# Reading a nanobody interface with a ricin B lectin domain

The target is a ricin B lectin domain-containing protein from Oscillatoriales.

Target sequence: MTNHYLKVSGSTNVLEGSETGFIQANQSSSPSQQFDFTPNPPGFEKIQCLNGTYWKYTSSGVVLTTKNRQADKFKVVFNTSSNDYEIFCEEYQGGTTPLTIAGANEFFLQNV

Starting nanobody, numbered sequentially like the target rather than by an antibody scheme: QWQLVESGGGLVQAGGSLRLSCTASGFTVSDYFMGWYRQTAGNEREWVAFIKIGGSTYYADSVKGRFTISRDNAKNTVYLQMNSLKPEDTAVYYCATVDPDNPFKISWGQGTPVTVSS

Backbone model:
Amino acid sequence: MTNHYLKVSGSTNVLEGSETGFIQANQSSSPSQQFDFTPNPPGFEKIQCLNGTYWKYTSSGVVLTTKNRQADKFKVVFNTSSNDYEIFCEEYQGGTTPLTIAGANEFFLQNV
Amino acid sequence: QWQLVESGGGLVQAGGSLRLSCTASGFTVSDYFMGWYRQTAGNEREWVAFIKIGGSTYYADSVKGRFTISRDNAKNTVYLQMNSLKPEDTAVYYCATVDPDNPFKISWGQGTPVTVSS
Repeated sequence: MTNHYLKVSGSTNVLEGSETGFIQANQSSSPSQQFDFTPNPPGFEKIQCLNGTYWKYTSSGVVLTTKNRQADKFKVVFNTSSNDYEIFCEEYQGGTTPLTIAGANEFFLQNV
Repeated sequence: QWQLVESGGGLVQAGGSLRLSCTASGFTVSDYFMGWYRQTAGNEREWVAFIKIGGSTYYADSVKGRFTISRDNAKNTVYLQMNSLKPEDTAVYYCATVDPDNPFKISWGQGTPVTVSS
């Protein structure tokens, strides 16, 4: 099991969880910037932030919930055309359209 | 009210060992992310080790194989066992958790200084 930073492609920023959803921020030691998932998984999975929250899909974007039962399922998948990662949610357009999170839709992974 | 109190720091010769303790009050350590960070003068705090809610442990590359984080739930305490200490391990060590009322905020202890002499 490995925690990851989600580094925004073309930027020095990483994704960071916040009370209102996700933001882009300078990389730091904050547990709100580390996420537990398997890259290129066989199926969708709940993603936990190191701070104990879970990813949840809403019509207004991806947010973080403290309640596991409210968590939605995502996958982080490498795209050979863009040479970086995209994120999909089972509940978003059948899980076949990449998400935009905090204004970004392409990411590099950095293992913790 | 939440409180983290570090102890166990001091002066030690290179190659020696120390065990740091972080005792929590106002919350249960097993219910939260718990971590050790360290800071040298003029630099930002860097993480050293953390233990997830489920008990999995993680270490910075610079301390892997030498440091061990652990938790004693009966004493509501998290430990950092530091072995094979080096002068570059000299820092103020801080215990940290996420705020029980706000998972997006870090709560810090006051720190315990460690000096490793050659």

Every structure and binding outcome here is computed, and none has been measured.

## 1. F33R and V98I

Suppose we claim that the F33R, V98I variant binds better than the starting design, our first reference. Agree or disagree? Disagree; it is predicted to bind far worse.

In the reference, the binder's CDR1 residue Phe33 rests against target Pro31 and Leu50, while Val98 in CDR3 meets target Asn51. The variant has no reliable bound structure. Arginine probably suits that nonpolar patch poorly, though the larger isoleucine could also crowd Asn51.

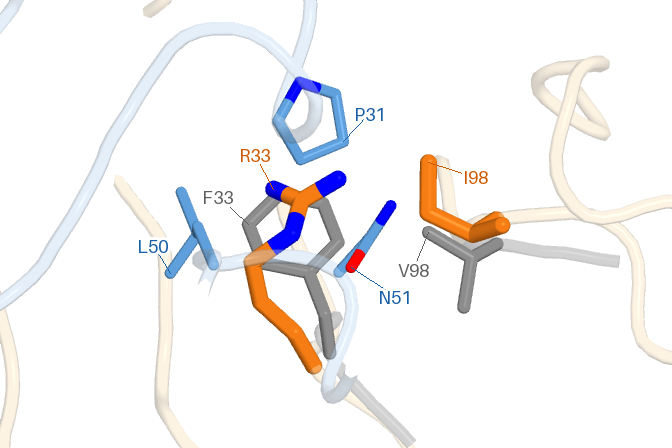
F33R and V98I are overlaid on the reference pose near target Pro31, Leu50 and Asn51, with old side chains gray, new ones orange and target residues blue. Throughout, dashed lines are the polar contacts of just the one model drawn; only those that persist from model to model count as bonds in the text.

## 2. Y58K and P103G

Is binding diminished in the Y58K, P103G variant? Yes, predicted binding is greatly diminished.

Tyr58 in CDR2 lies against target Asn3. Pro103 in CDR3 touches target Thr53 and Thr66, and its backbone hydrogen-bonds to Asn51. The variant cannot be placed with confidence. Lysine lacks tyrosine's flat face, and glycine may loosen a loop that proline holds in shape.

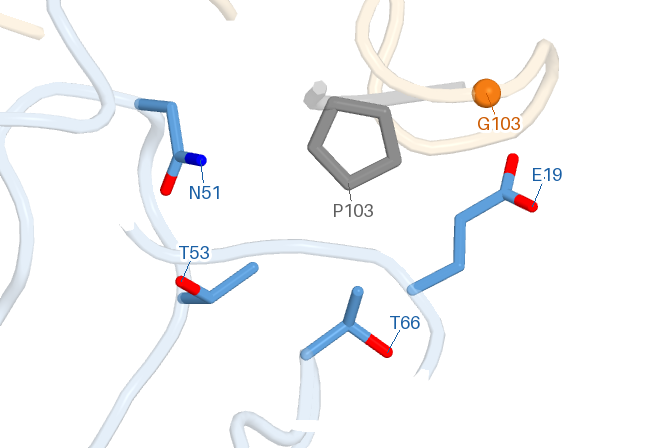
P103G is overlaid on the reference pose beside target Glu19, Asn51, Thr53 and Thr66.

## 3. F33V and F50L

What is your verdict on F33V with F50L: tighter, looser or the same? Much looser, by prediction.

The binder's Phe33 and its CDR2 partner Phe50 both lean on target Leu50, with Phe33 also covering Pro31. Both replacements are nonpolar, yet the variant's position is uncertain. Hydrophobicity alone seems insufficient, perhaps because smaller side chains cannot reach across this patch.

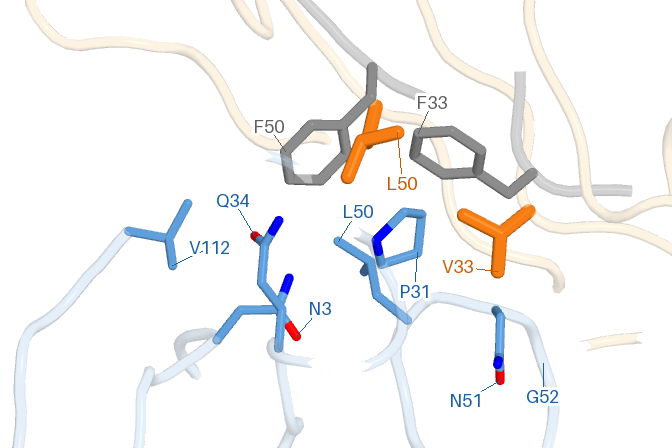
F33V and F50L appear with target residues including Pro31, Gln34 and Leu50.

## 4. F33R, V98S and I106A

The F33R, V98S, I106A variant beats the reference: agree or disagree? Disagree; its computed binding is far worse.

Binder Phe33 and the CDR3 residue Ile106 share target Pro31, while binder Val98 touches target Asn51. No dependable arrangement emerges for the variant. A charge at 33 and a short alanine at 106 could leave the proline ring poorly covered, and serine offers Asn51 less surface.

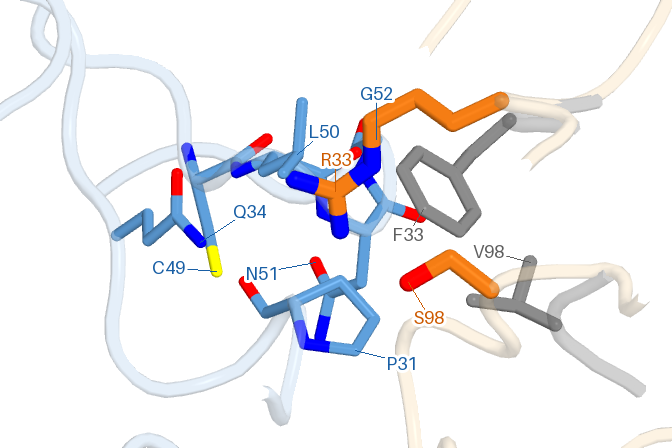
F33R and V98S are superimposed on the reference pose near target Pro31, Leu50 and Asn51.

## 5. F33R, S56N and V98S

Do F33R, S56N and V98S diminish binding? Yes, the predicted loss is large.

Ser56 in CDR2 only grazes target Met1, whereas binder Phe33 and Val98 sit against target Pro31, Leu50 and Asn51. The new contacts cannot be trusted, but keeping binder Ile106 evidently does not rescue this combination. F33R and V98S are the likelier causes, although neither is isolated.

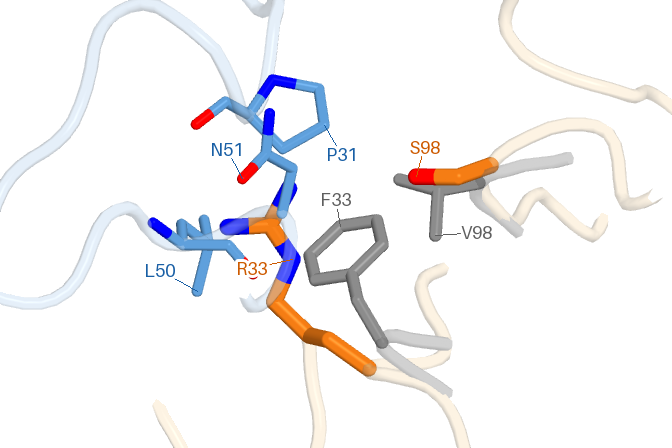
F33R and V98S are shown on the reference pose with target Pro31, Leu50 and Asn51.

## 6. K52N and Y58W

Is binding tighter, looser or the same with K52N and Y58W? It is modelled as far looser.

Lys52 in CDR2 forms a salt bridge with target Asp36, hydrogen-bonds to Asn3 and lies along Leu50. Asparagine is shorter and neutral, so it cannot supply that bridge. Tryptophan at 58 may also be too bulky beside target Asn3. With the variant's placement unresolved, both explanations remain inferences.

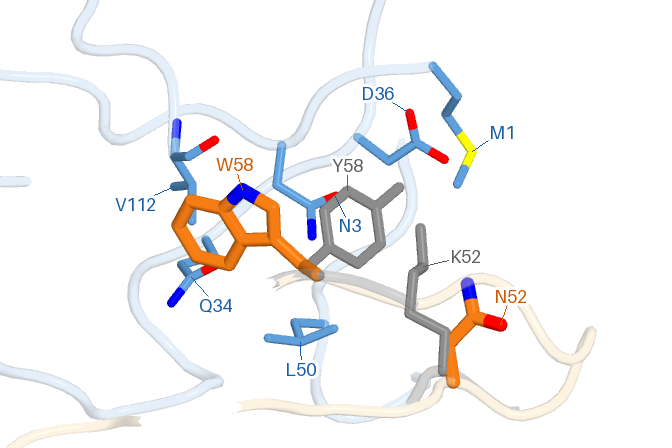
K52N and Y58W are overlaid on the reference pose near target Asn3, Asp36, Leu50 and Val112.

## 7. S56T and I106L

Suppose we claim that the S56T, I106L variant is the better binder. Agree or disagree? Agree; it is predicted to bind far better and becomes the reference.

Binder Thr56 has no lasting target contact, where serine brushed Met1, and Leu106 covers target Pro31 just as isoleucine did. The gains appear elsewhere: binder Tyr58 now reaches target Val112, and Asn102 in CDR3 settles against target Glu19. A subtle reseating is plausible, but the substituted residues' own contacts do not explain the gain, and neither can take sole credit.

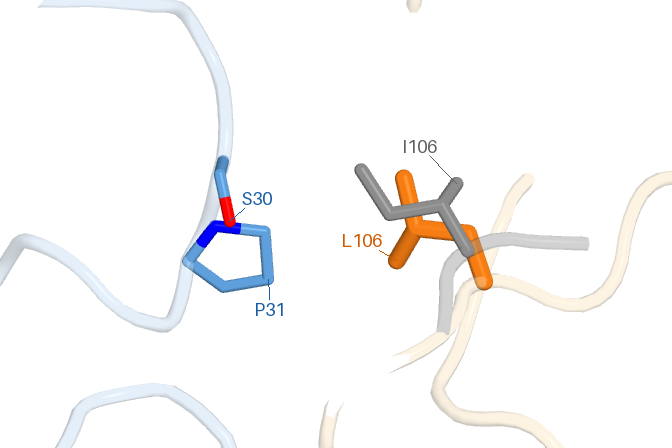
I106L is shown beside target Ser30 and Pro31.

## 8. F50I, G54D and L106I

Is binding diminished in the F50I, G54D, L106I variant? No; predicted binding is enhanced. This becomes the reference, with Thr56 retained.

Binder Phe50 touched target Gln34 and Leu50, while Ile50 keeps only Leu50. Position 54 in CDR2 makes no persistent contact before or after, and the restored Ile106 still meets target Pro31, so leucine is not essential there.

Elsewhere, framework Trp47 gains a hydrogen bond to target Tyr5, and binder Pro103 gains packing against target Asn51. Binder Lys52 and Asn102 lose their packing against target Leu50 and Glu19, respectively. The compact Ile50 may let its neighbors settle more favorably, though the three substitutions cannot be separated.

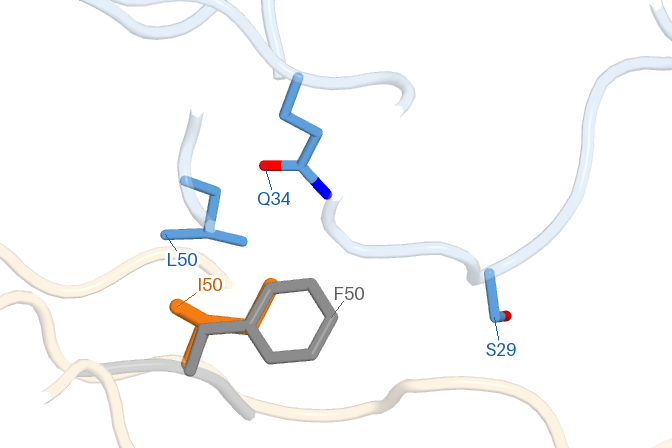
F50I is shown with target Ser29, Gln34 and Leu50.

## 9. F33Y, K52P and F104L

How would you judge F33Y, K52P and F104L: tighter, looser or the same? Far looser, according to the prediction.

Phe104 in CDR3 spreads across target Gly17, Ser18, Glu19, Thr53 and Leu64, a surface leucine may cover less fully. Proline at 52 cannot pair with target Asp36 and may distort CDR2, while tyrosine at 33 brings a hydroxyl toward nonpolar Pro31 and Leu50. No convincing complex emerges to distinguish these possibilities.

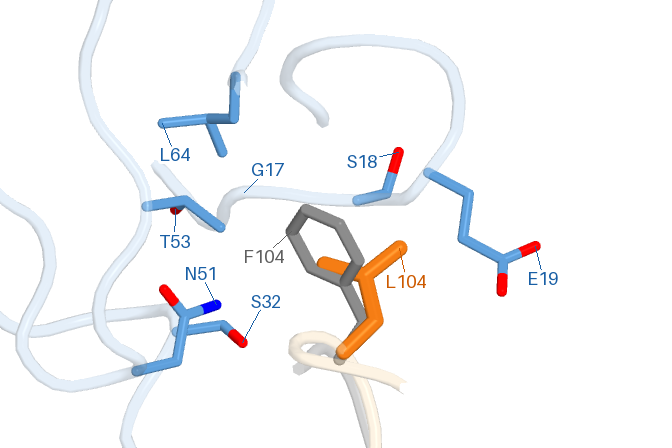
F104L is overlaid on the reference pose among target Gly17, Ser18, Glu19, Thr53 and Leu64.

## 10. F33Y, K52T and N102D

The F33Y, K52T, N102D variant improves on the reference: agree or disagree? Disagree; it is expected to bind much worse.

Binder Asn102 hydrogen-bonds to target Glu19, so aspartate there would probably face a like charge. Threonine at 52 removes the positive partner of target Asp36, and Tyr33 adds polarity near target Pro31 and Leu50. Electrostatics is a reasonable suspect, although the variant's geometry is uncertain.

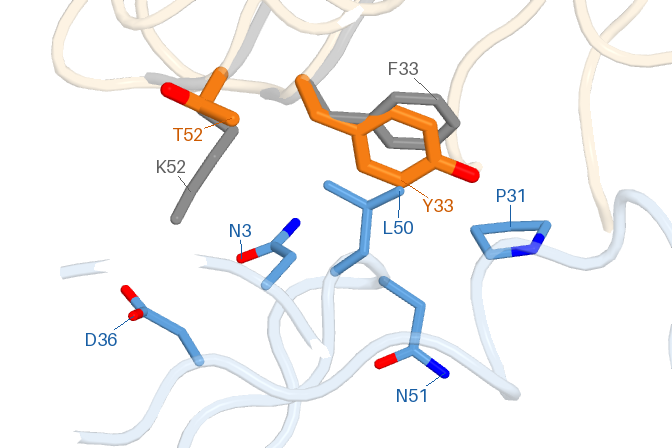
F33Y and K52T are superimposed on the reference pose near target Asn3, Pro31, Asp36 and Leu50.

## 11. K52D and I106V

Does binding fall with K52D and I106V? Yes, computed binding falls sharply.

Aspartate reverses the binder's charge opposite target Asp36, probably turning attraction into repulsion. Valine shortens the binder side chain that meets target Pro31. The variant has no trustworthy placement, and while charge reversal is the more drastic chemistry, valine may contribute too.

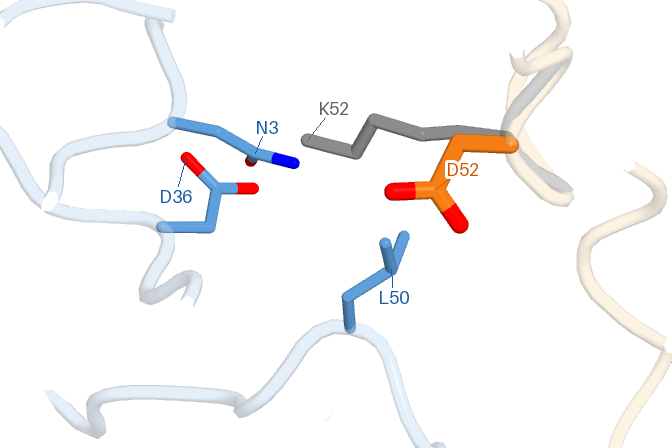
K52D is overlaid on the reference pose beside target Asn3, Asp36 and Leu50.

## 12. K52N and V98S

What is your verdict on K52N with V98S: tighter, looser or unchanged? Much looser, as modelled.

Here binder Tyr58 stays, unlike in variant 6, and position 52 carries no negative charge, yet the complex is again unresolved. Simply losing lysine's links to target Asp36 and Asn3 may be costly. So may losing valine's contact with target Asn51.

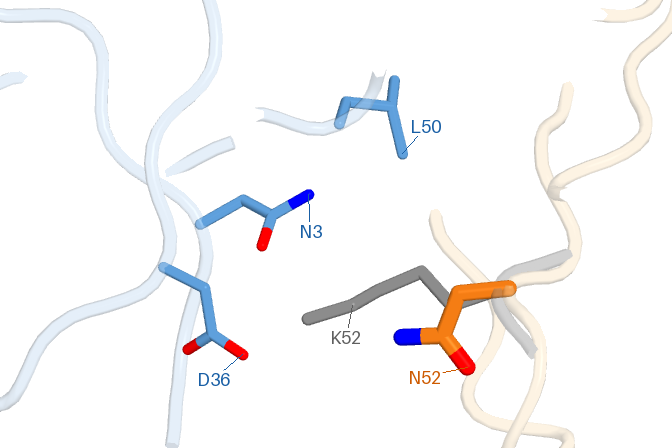
K52N is shown on the reference pose with target Asn3, Asp36 and Leu50.

## 13. I50F, K52N and V98S

Suppose we claim that I50F, K52N and V98S give a better binder. Agree or disagree? Disagree; predicted binding is far worse than the reference's.

This repeats the previous substitutions and restores the binder's original Phe50, which, like Ile50, rested on target Leu50. There is still no credible bound arrangement. The larger ring apparently cannot compensate for the changes facing target Asp36 and Asn51.

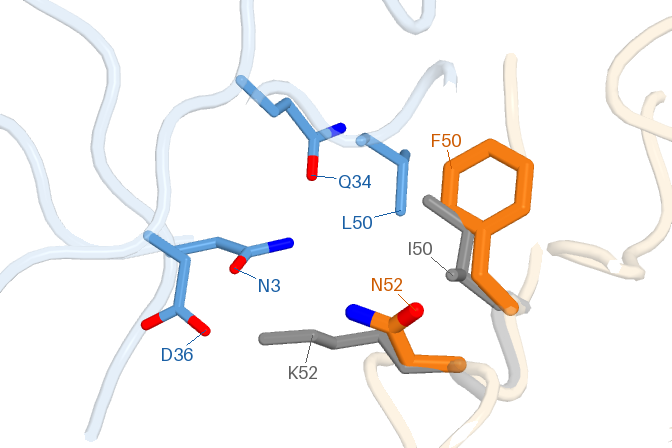
K52N and I50F are overlaid on the reference pose near target Asn3, Gln34, Asp36 and Leu50.

## 14. F33L and Y58F

Is binding diminished in the F33L, Y58F variant? Yes, and heavily so in the prediction.

In the current reference, binder Tyr58 touches target Asn3 and Val112 and hydrogen-bonds to the Asn3 backbone. Phenylalanine keeps the ring but lacks the hydroxyl that probably makes that bond. Leucine at 33 gives up a flat face against target Pro31 and Leu50. Either conservative substitution could matter, and the variant's contacts are too uncertain to say which.

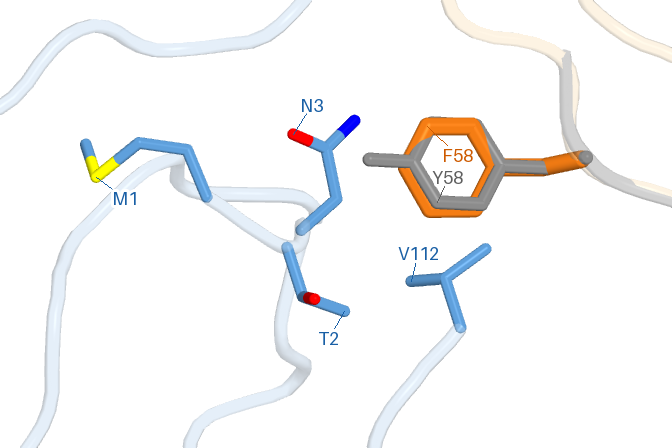
Y58F is superimposed on the reference pose beside target Met1, Thr2, Asn3 and Val112.

## 15. I50N and I106L

Do I50N and I106L make binding tighter, looser or the same? Far looser, by computation.

Binder Ile50 and Ile106 meet target Leu50 and Pro31, respectively, and the variant cannot be reliably positioned. Because Leu106 was accommodated in variant 7, suspicion falls on Asn50, whose polar amide is a poor match for the target's leucine.

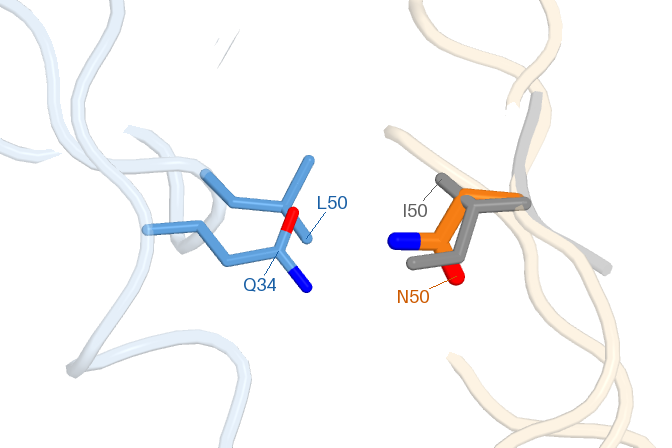
I50N is overlaid on the reference pose near target Gln34 and Leu50.

## 16. F33Y and K52N

The F33Y, K52N variant outperforms the reference: agree or disagree? Disagree; its modelled binding is much worse.

These binder positions face neighboring parts of the target, Phe33 at Pro31 and Leu50, and Lys52 at Asn3 and Asp36. The variant's fit is in doubt. Losing the salt bridge would be consistent with the other Lys52 variants, but F33Y always accompanies such a loss, so its own cost is unknown.

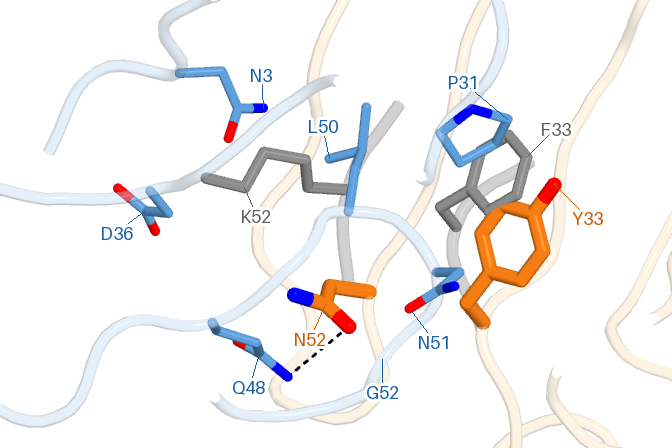
F33Y and K52N appear with target residues including Asn3, Pro31, Asp36 and Leu50.

## 17. I50S and V98N

Is binding reduced by I50S and V98N? Yes, the predicted reduction is large.

Both substitutions replace branched, nonpolar binder side chains with polar ones, opposite target Leu50 and Asn51. No secure binding position emerges. Serine probably leaves Leu50 poorly covered, and any hydrogen bond that asparagine might offer Asn51 does not appear to compensate.

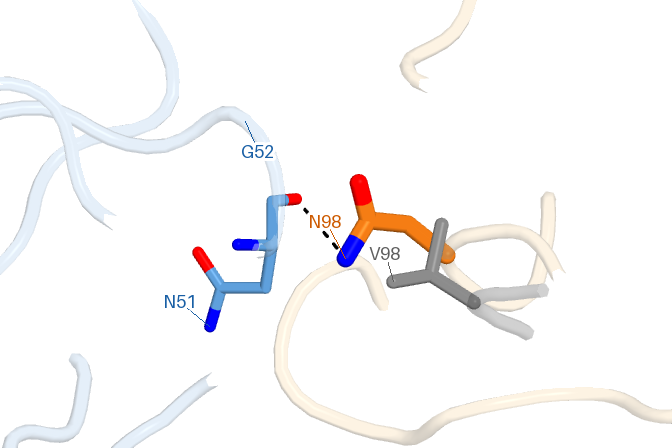
V98N is shown beside target Asn51 and Gly52.

## What this target wants from a binder

The best design is variant 8, which differs from the start by F50I, G54D and S56T. It is predicted to bind far better than the start, with a confidently modelled interface.

Final sequence: QWQLVESGGGLVQAGGSLRLSCTASGFTVSDYFMGWYRQTAGNEREWVAIIKIDGTTYYADSVKGRFTISRDNAKNTVYLQMNSLKPEDTAVYYCATVDPDNPFKISWGQGTPVTVSS

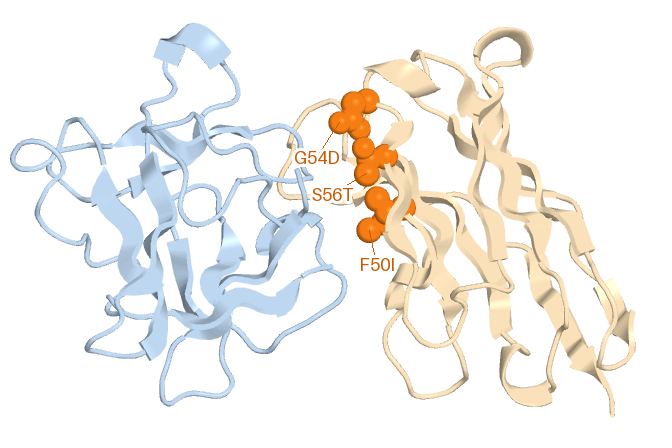
The whole final complex shows the target in pale blue and the binder in pale orange, with side chains that differ from the start as orange spheres.

The predictions favor nonpolar cover for target Pro31 and Leu50: phenylalanine at binder position 33, isoleucine at 50 (phenylalanine is also accommodated), and isoleucine or leucine at 106. Beside that patch, they favor a long, positive Lys52 reaching target Asp36 and Asn3, and a Tyr58 that offers Asn3 both a ring and a hydrogen bond.

In CDR3, the favored arrangement sets compact Val98 and rigid Pro103 against target Asn51, neutral Asn102 against Glu19, and aromatic Phe104 across the surface around Ser18 and Leu64. Framework Tyr37 and Trp47, never varied here, hydrogen-bond to target Ser29, and Trp47 also bonds to Tyr5. Binder Thr56 and Asp54 accompany the gains without stable target contacts, so their roles remain unexplained.

The predictions disfavor combinations that remove the binder's positive charge at 52, replace Phe33 or Tyr58, put polar residues at 50 or 98, or alter positions 102 to 104. Since every variant carries several substitutions, these preferences are firmer for the combinations than for any single residue.